Nanobody variants against a polymerase nucleotidyl transferase domain

The target is a polymerase nucleotidyl transferase domain-containing protein from Verrucomicrobiales.

Target sequence: MTDIKRYCDDIAAACKPQRIILFGSYAYGKPTEDSDVDVLVVLPKSRRVMRDTAVKIRLKVDADFPVDVLVRGEVEVERRVRQKDLFMTHITNEGKVMYEAVHA

Starting nanobody, numbered sequentially along the chain: EVQLVESGGGLVQPGGSLTLSCAASGFTFSFHIMAWYRQAPGKKRELVAAIFLGGTTQYMDSVKGRFTISRDNAKNSVYLQMNSLRAEDTAVYYCARLYGFFIGADSWGQGTLVTVSS

Folding the sequences together gives this model.
Amino acid sequence: MTDIKRYCDDIAAACKPQRIILFGSYAYGKPTEDSDVDVLVVLPKSRRVMRDTAVKIRLKVDADFPVDVLVRGEVEVERRVRQKDLFMTHITNEGKVMYEAVHA
Amino acid sequence: EVQLVESGGGLVQPGGSLTLSCAASGFTFSFHIMAWYRQAPGKKRELVAAIFLGGTTQYMDSVKGRFTISRDNAKNSVYLQMNSLRAEDTAVYYCARLYGFFIGADSWGQGTLVTVSS
């Protein structure tokens, strides 16, 4: 958990997201040694989601563990939850918030 | 106010070594990625090295293996150890606080000159 938190803090320092949510087995399951760490990086509404952002994170922010990184805009996340998308609703309701931007 | 003060620049022969220091104040140092940039005359300012919150590092290709960035959060300081210096390393070196690694710097020091010459 400490290594996952540090990784999320480095992601936040790299791309200044709205929030980062840990999901999957490390958030609400029983992780095995073969389990990937799953993180959703939610970008602010004011920012365009670029296709290469997840690749940039994987290349420039070091993790000492297997990780899957998803990057989505906050508008899309909110829309999918309103539309009852099972995947996004599960992450939002059951995931662990590892980072949240502070509003002034 | 944010202040970044570089020191340690000077004249050094090719193959020599130099250590740059940057003292930071006016912000919570441990919450930011810190970086060194350099600018040679007539060239664009370029990223040399960056150090993340937990101490992992990124380097431009031409300095890998020769330069080492480090930080001391207790002293609010970031350092650049430069070894095996070459003439092309001649530049003004700037300490920077990054707003975000993929976004850019939001604060700069005044710079310290490094000259590598016979």

Every structure here is predicted, and every binding outcome is inferred from those structures rather than measured.

With the starting nanobody as the template, what happens on changing Leu53 to His in its CDR2 loop, and Gly100 to Leu and Ile103 to Tyr in CDR3?

Result: Predicted affinity falls sharply. In the template, Leu53 rests on target Ala13, Ile103 rests on target Lys16, and Gly100 grazes target Ala13 and Ala14. The mutant cannot be placed reliably. Added bulk may crowd this surface, but no single change can be blamed.

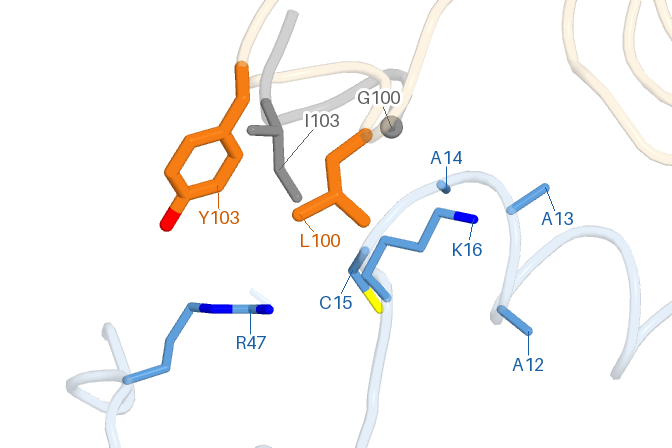
Ile103 to Tyr and Gly100 to Leu are overlaid on the template's pose near target Ala13, Ala14 and Lys16, with old side chains gray, new ones orange and target residues blue. These views use one predicted model apiece and draw its polar contacts as dashes; the text counts only contacts that most of the models share.

What does Phe52 to His do in CDR2?

Result: There is a large fall in predicted affinity. Phe52 lies against target Asp10, and with histidine the binding position becomes uncertain. A smaller, more polar ring may cover this patch of helix less well.

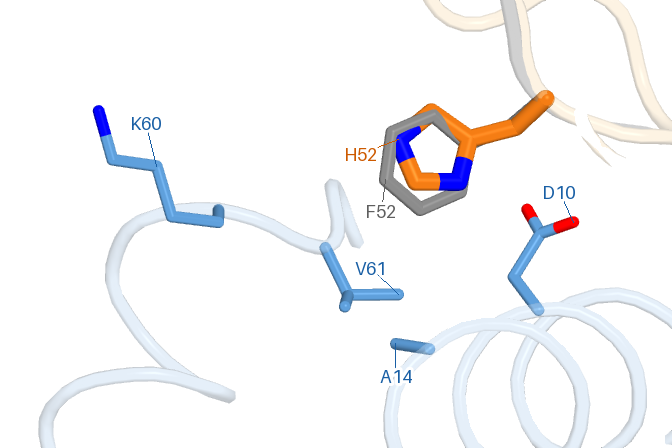
Phe52 to His is overlaid on the template's pose near target Asp10 and Val61.

How does Phe101 to Ile fare in CDR3?

Result: Predicted affinity falls steeply. Phe101 touches target Ala14 and Lys60, and its backbone hydrogen-bonds to that alanine's backbone. Isoleucine gives no dependable complex despite being hydrophobic, suggesting that the flat ring's shape matters.

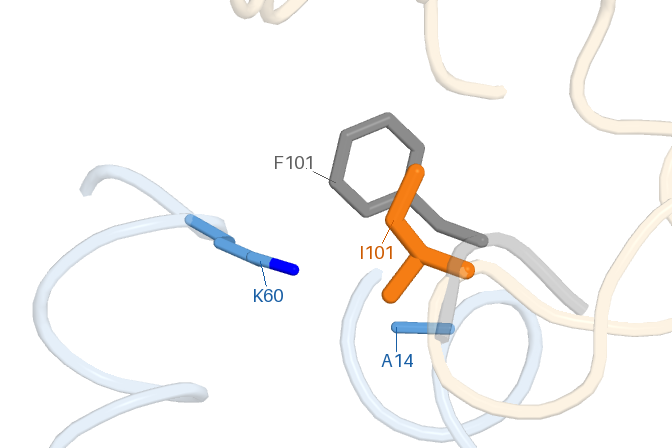
Phe101 to Ile appears beside target Ala14 and Lys60.

What about Phe102 to Ile, next along the loop?

Result: Predicted affinity falls far below the template's. Phe102 nestles among target Ala14, Cys15, Lys56, Ile57 and Lys60, and also bonds to the Ala14 backbone. The mutant has no convincing placement, perhaps because a shorter, branched side chain fills this space poorly.

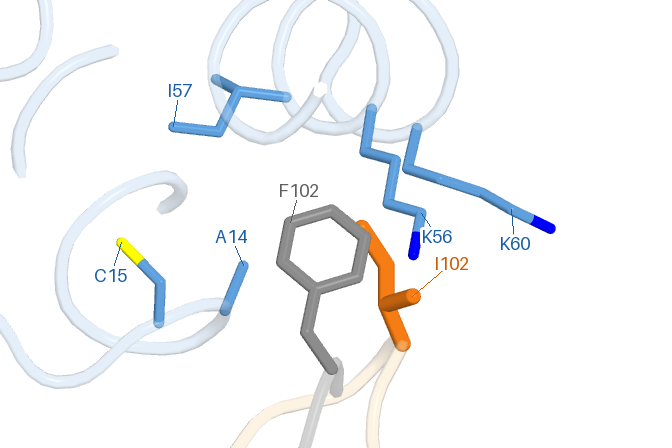
Phe102 to Ile is shown among target Ala14, Lys56, Ile57 and Lys60.

What follows from Ile33 to Leu in CDR1, together with Phe52 to Arg and Phe101 to Asp?

Result: The combination brings a steep fall in predicted affinity. The template's Ile33 leans on target Ala13, while the two rings cover target Asp10, Ala14 and Lys60. No reliable complex emerges. Trading rings for charges is a plausible cause, though the effects are not separated.

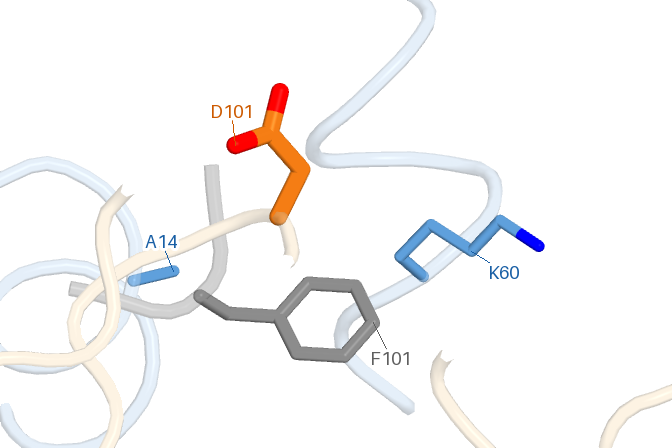
Phe101 to Asp is overlaid on the template's pose beside target Ala14 and Lys60.

What does Gly54 to Ser do in CDR2?

Result: Predicted affinity rises sharply, and this mutant becomes the template. Glycine only brushes target Arg6 and Asp10, whereas serine hydrogen-bonds to Asp10 through both backbone and side chain. A small hydroxyl suits a carboxylate and may anchor the loop. Elsewhere, binder Ile33 gains contact with target Ala14 and binder Phe52 with target Val61, while binder Phe102 loses target Cys15.

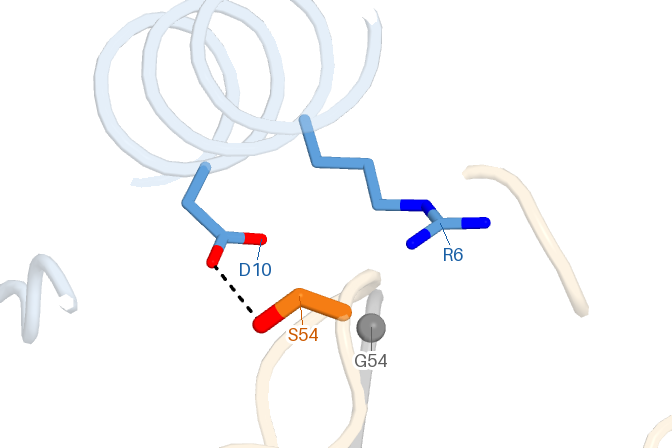
Gly54 to Ser appears beside target Arg6 and Asp10.

How do Ser54 to Arg, Thr56 to Lys and Phe101 to Ile fare together?

Result: Predicted affinity falls a long way. The hydroxyl that bonds to target Asp10 is gone, as is the threonine touching target Asp62, and the new contacts are uncertain. Phe101 to Ile is damaging alone and could be enough to explain this.

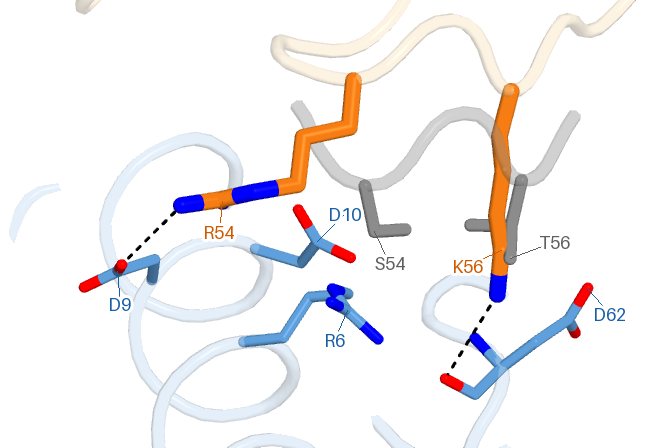
Ser54 to Arg and Thr56 to Lys are shown with target Asp10 and Asp62.

What happens with Ile33 to Phe, Gly100 to Asp and Phe101 to Tyr?

Result: Predicted affinity falls heavily. All three original residues lie by target Ala13 or Ala14, and the mutant finds no clear position. Those small nonpolar side chains may be poor neighbours for added bulk, charge or a hydroxyl.

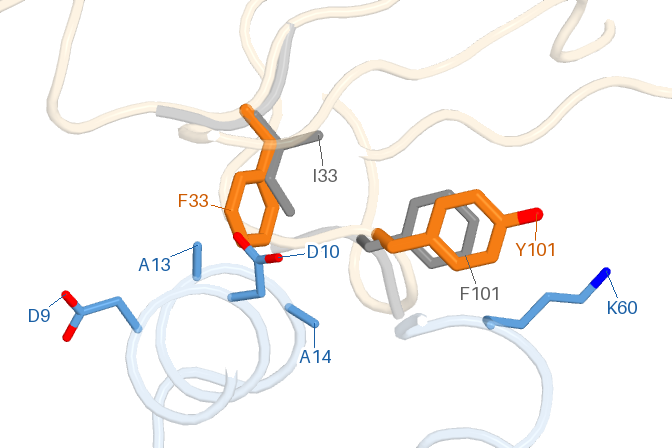
Phe101 to Tyr and Ile33 to Phe are overlaid on the template's pose near target Ala13, Ala14 and Lys60.

What does Thr56 to Lys do alone in CDR2?

Result: Predicted affinity rises, and the change joins the template. Like threonine, lysine lies against target Asp62, but its long, positively charged side chain also forms a salt bridge with target Asp64, the likely source of the gain. A helpful change can thus be hidden in a poor combination.

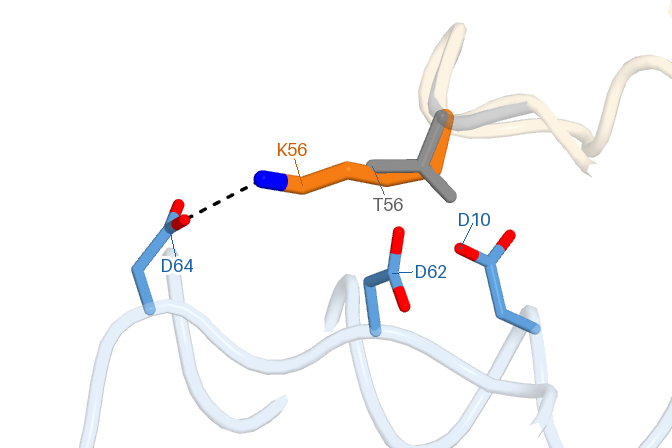
Thr56 to Lys appears with target Asp62 and Asp64.

What comes of binder Lys56 to Tyr, Gly100 to Trp and Ile103 to Phe?

Result: A large fall in predicted affinity follows. Tyrosine cannot keep the salt bridge to target Asp64, and the other new rings may crowd the target from Ala13 to Lys16. Without a trustworthy model of the complex, the cause remains open.

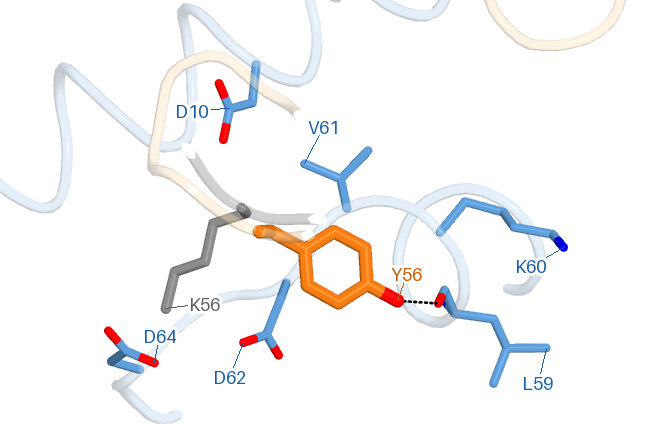
Binder Lys56 to Tyr is shown near target Asp62 and Asp64.

What comes of Phe31 to Lys and His32 to Tyr in CDR1, with Ser54 to Tyr?

Result: Predicted affinity rises, making this mutant the template. Binder position 54 trades its hydrogen bonds to target Asp10 for a ring lying against target Arg6 and Asp9 and a hydrogen bond to Asp9. Binder positions 31 and 32 make no consistent target contact before or after. The contacts point to Tyr54, but its contribution is not isolated.

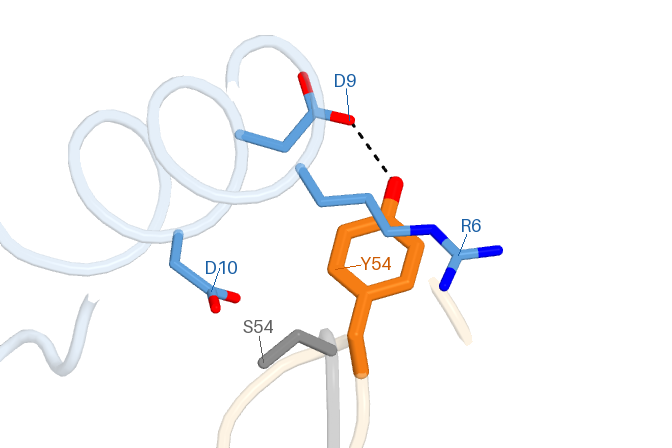
Ser54 to Tyr appears with target Arg6, Asp9 and Asp10.

How does the template respond to Ile33 to Met, Phe102 to Asp and Ile103 to Thr?

Result: Predicted affinity falls sharply. Met33 still touches target Ala13 and Ala14. Asp102 forms a salt bridge with target Lys56 but loses the phenylalanine's broad packing and backbone bond. Thr103 lets go of target Cys15 and Lys16, and binder Gln58 loses its hydrogen bond to target Asp62. The new charge pair apparently cannot repay these losses.

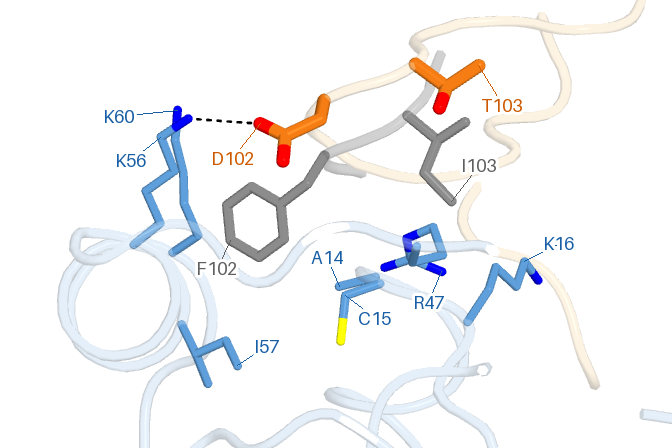
Phe102 to Asp and Ile103 to Thr are shown with target Cys15, Lys16 and Lys56.

What is the effect of Leu53 to Phe, Tyr54 to Gly and Phe101 to Tyr?

Result: Predicted affinity falls by a wide margin. Leu53 fits against target Asp9 and Ala13, where a ring may be too large. Glycine removes the side chain meeting target Arg6 and Asp9, and Tyr101 adds a hydroxyl. The mutant's placement is too uncertain to distinguish these effects.

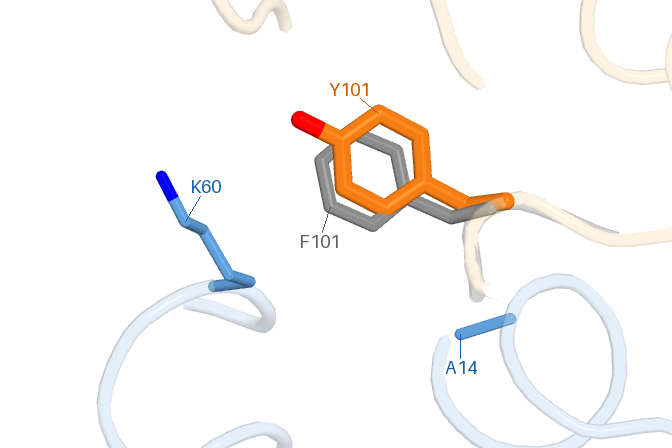
Phe101 to Tyr appears beside target Ala14 and Lys60.

What does Phe102 to Thr do alone?

Result: This change produces a steep fall in predicted affinity. Threonine merely grazes target Lys60, losing the ring's other contacts and the backbone bond to target Ala14. Binder Ile103 also leaves target Cys15 and Lys16, and binder Gln58 stops bonding to target Asp62. The ring therefore seems to support the surrounding interface too.

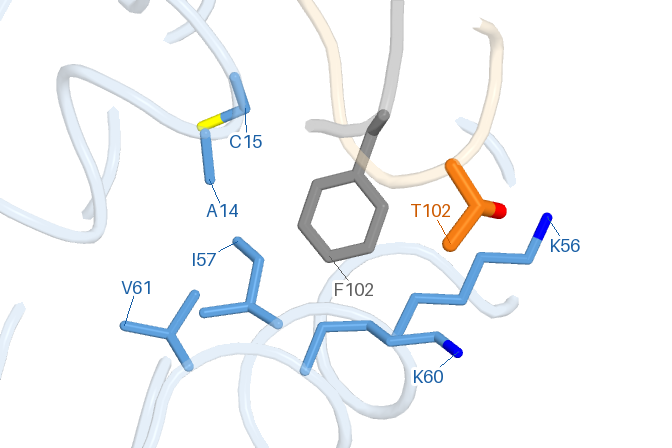
Phe102 to Thr is shown among target Ala14, Ile57, Lys60 and Val61.

How do Phe52 to Asn, Leu53 to His and Phe102 to Ser fare?

Result: Predicted affinity falls greatly. Polar groups replace hydrophobic side chains that cover target residues including Ala13, Ile57 and Val61, and no credible complex is found. Lost packing is a likely reason, consistent with the single changes at binder positions 52 and 102.

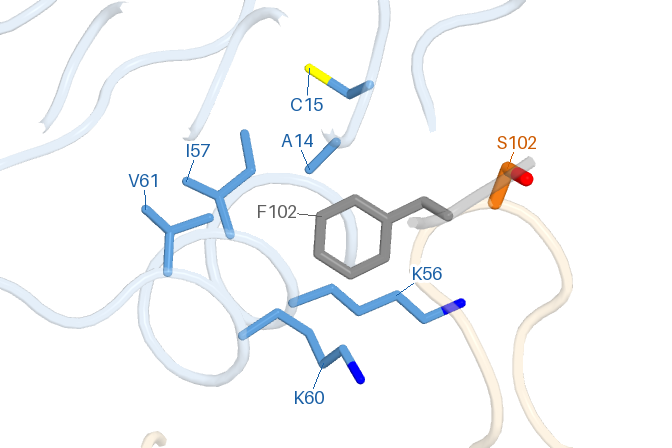
Phe102 to Ser appears among target Ala14, Ile57, Lys60 and Val61.

What happens with binder Ile33 to Pro, Lys56 to Arg and Phe102 to Ile?

Result: The mutant shows a large fall in predicted affinity. Arg56 shifts the salt bridge from target Asp64 to Asp10 and adds contacts, including target Tyr7 and Val61. However, Pro33 loses target Ala14, and binder Ile103 loses target Cys15 and Lys16. Ile102 keeps the backbone bond but no longer packs against target Ala14 or Val61. The arginine's extra contacts seem unable to offset the thinner packing.

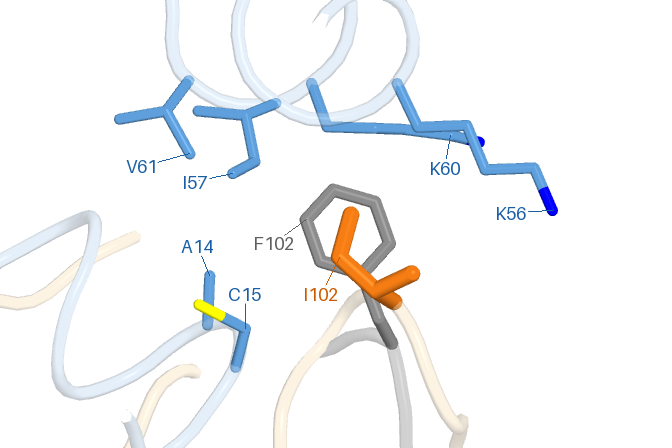
Phe102 to Ile is shown with target Ala14, Ile57, Lys60 and Val61.

What follows from Ile33 to Phe, Tyr99 to Ile and Ile103 to Thr?

Result: Predicted affinity falls steeply. Binder Tyr99 and Ile103 both rest on target Lys16, which also hydrogen-bonds to the Tyr99 backbone. Smaller residues may cover the lysine's hydrocarbon stem poorly, and Phe33 may crowd the target's alanines, but there is no reliable structure to confirm either idea.

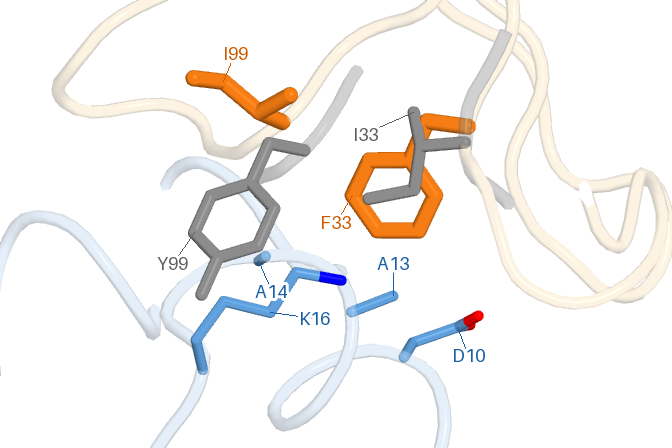
Ile33 to Phe and Tyr99 to Ile appear with target Ala13, Ala14 and Lys16.

The best design carries Phe31 to Lys, His32 to Tyr, Gly54 to Tyr (by way of Ser) and Thr56 to Lys, and its predicted affinity is far above the starting nanobody's.

Its sequence: EVQLVESGGGLVQPGGSLTLSCAASGFTFSKYIMAWYRQAPGKKRELVAAIFLYGKTQYMDSVKGRFTISRDNAKNSVYLQMNSLRAEDTAVYYCARLYGFFIGADSWGQGTLVTVSS

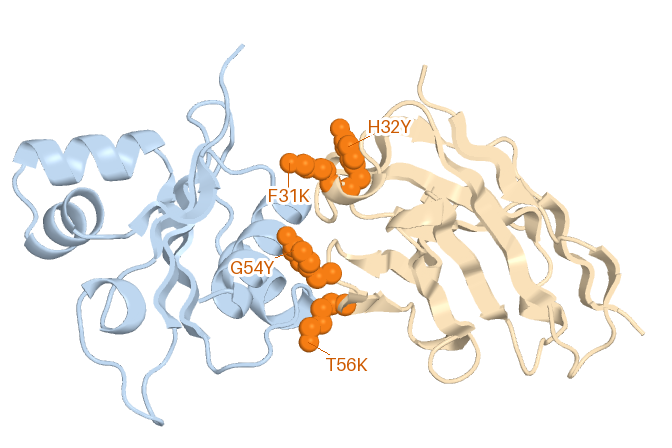
The whole final complex shows the target in pale blue and the binder in pale orange, with side chains that differ from the start as orange spheres.

Against this target, the predictions favor a hydrophobic centre with phenylalanine at binder positions 52, 101 and 102. Phe102 makes the broadest contact, spanning target Ala14, Lys56, Ile57, Lys60 and Val61, and joins Phe101 in bonding to the target's Ala14 backbone. Binder Ile33, Leu53, Tyr99 and Ile103 add packing from target Ala13 to Lys16, although they are only varied in combinations.

Around that centre, the predictions favor polar partners for the target's aspartates: a hydrogen-bond donor such as Ser or Tyr at binder position 54, and Lys at binder position 56 to reach target Asp64. Binder Gln58, never varied, bonds to target Lys60 and Asp62. The predictions argue against making the central rings smaller or more polar, even in exchange for a salt bridge, and more tentatively against adding bulk or charge at binder Gly100.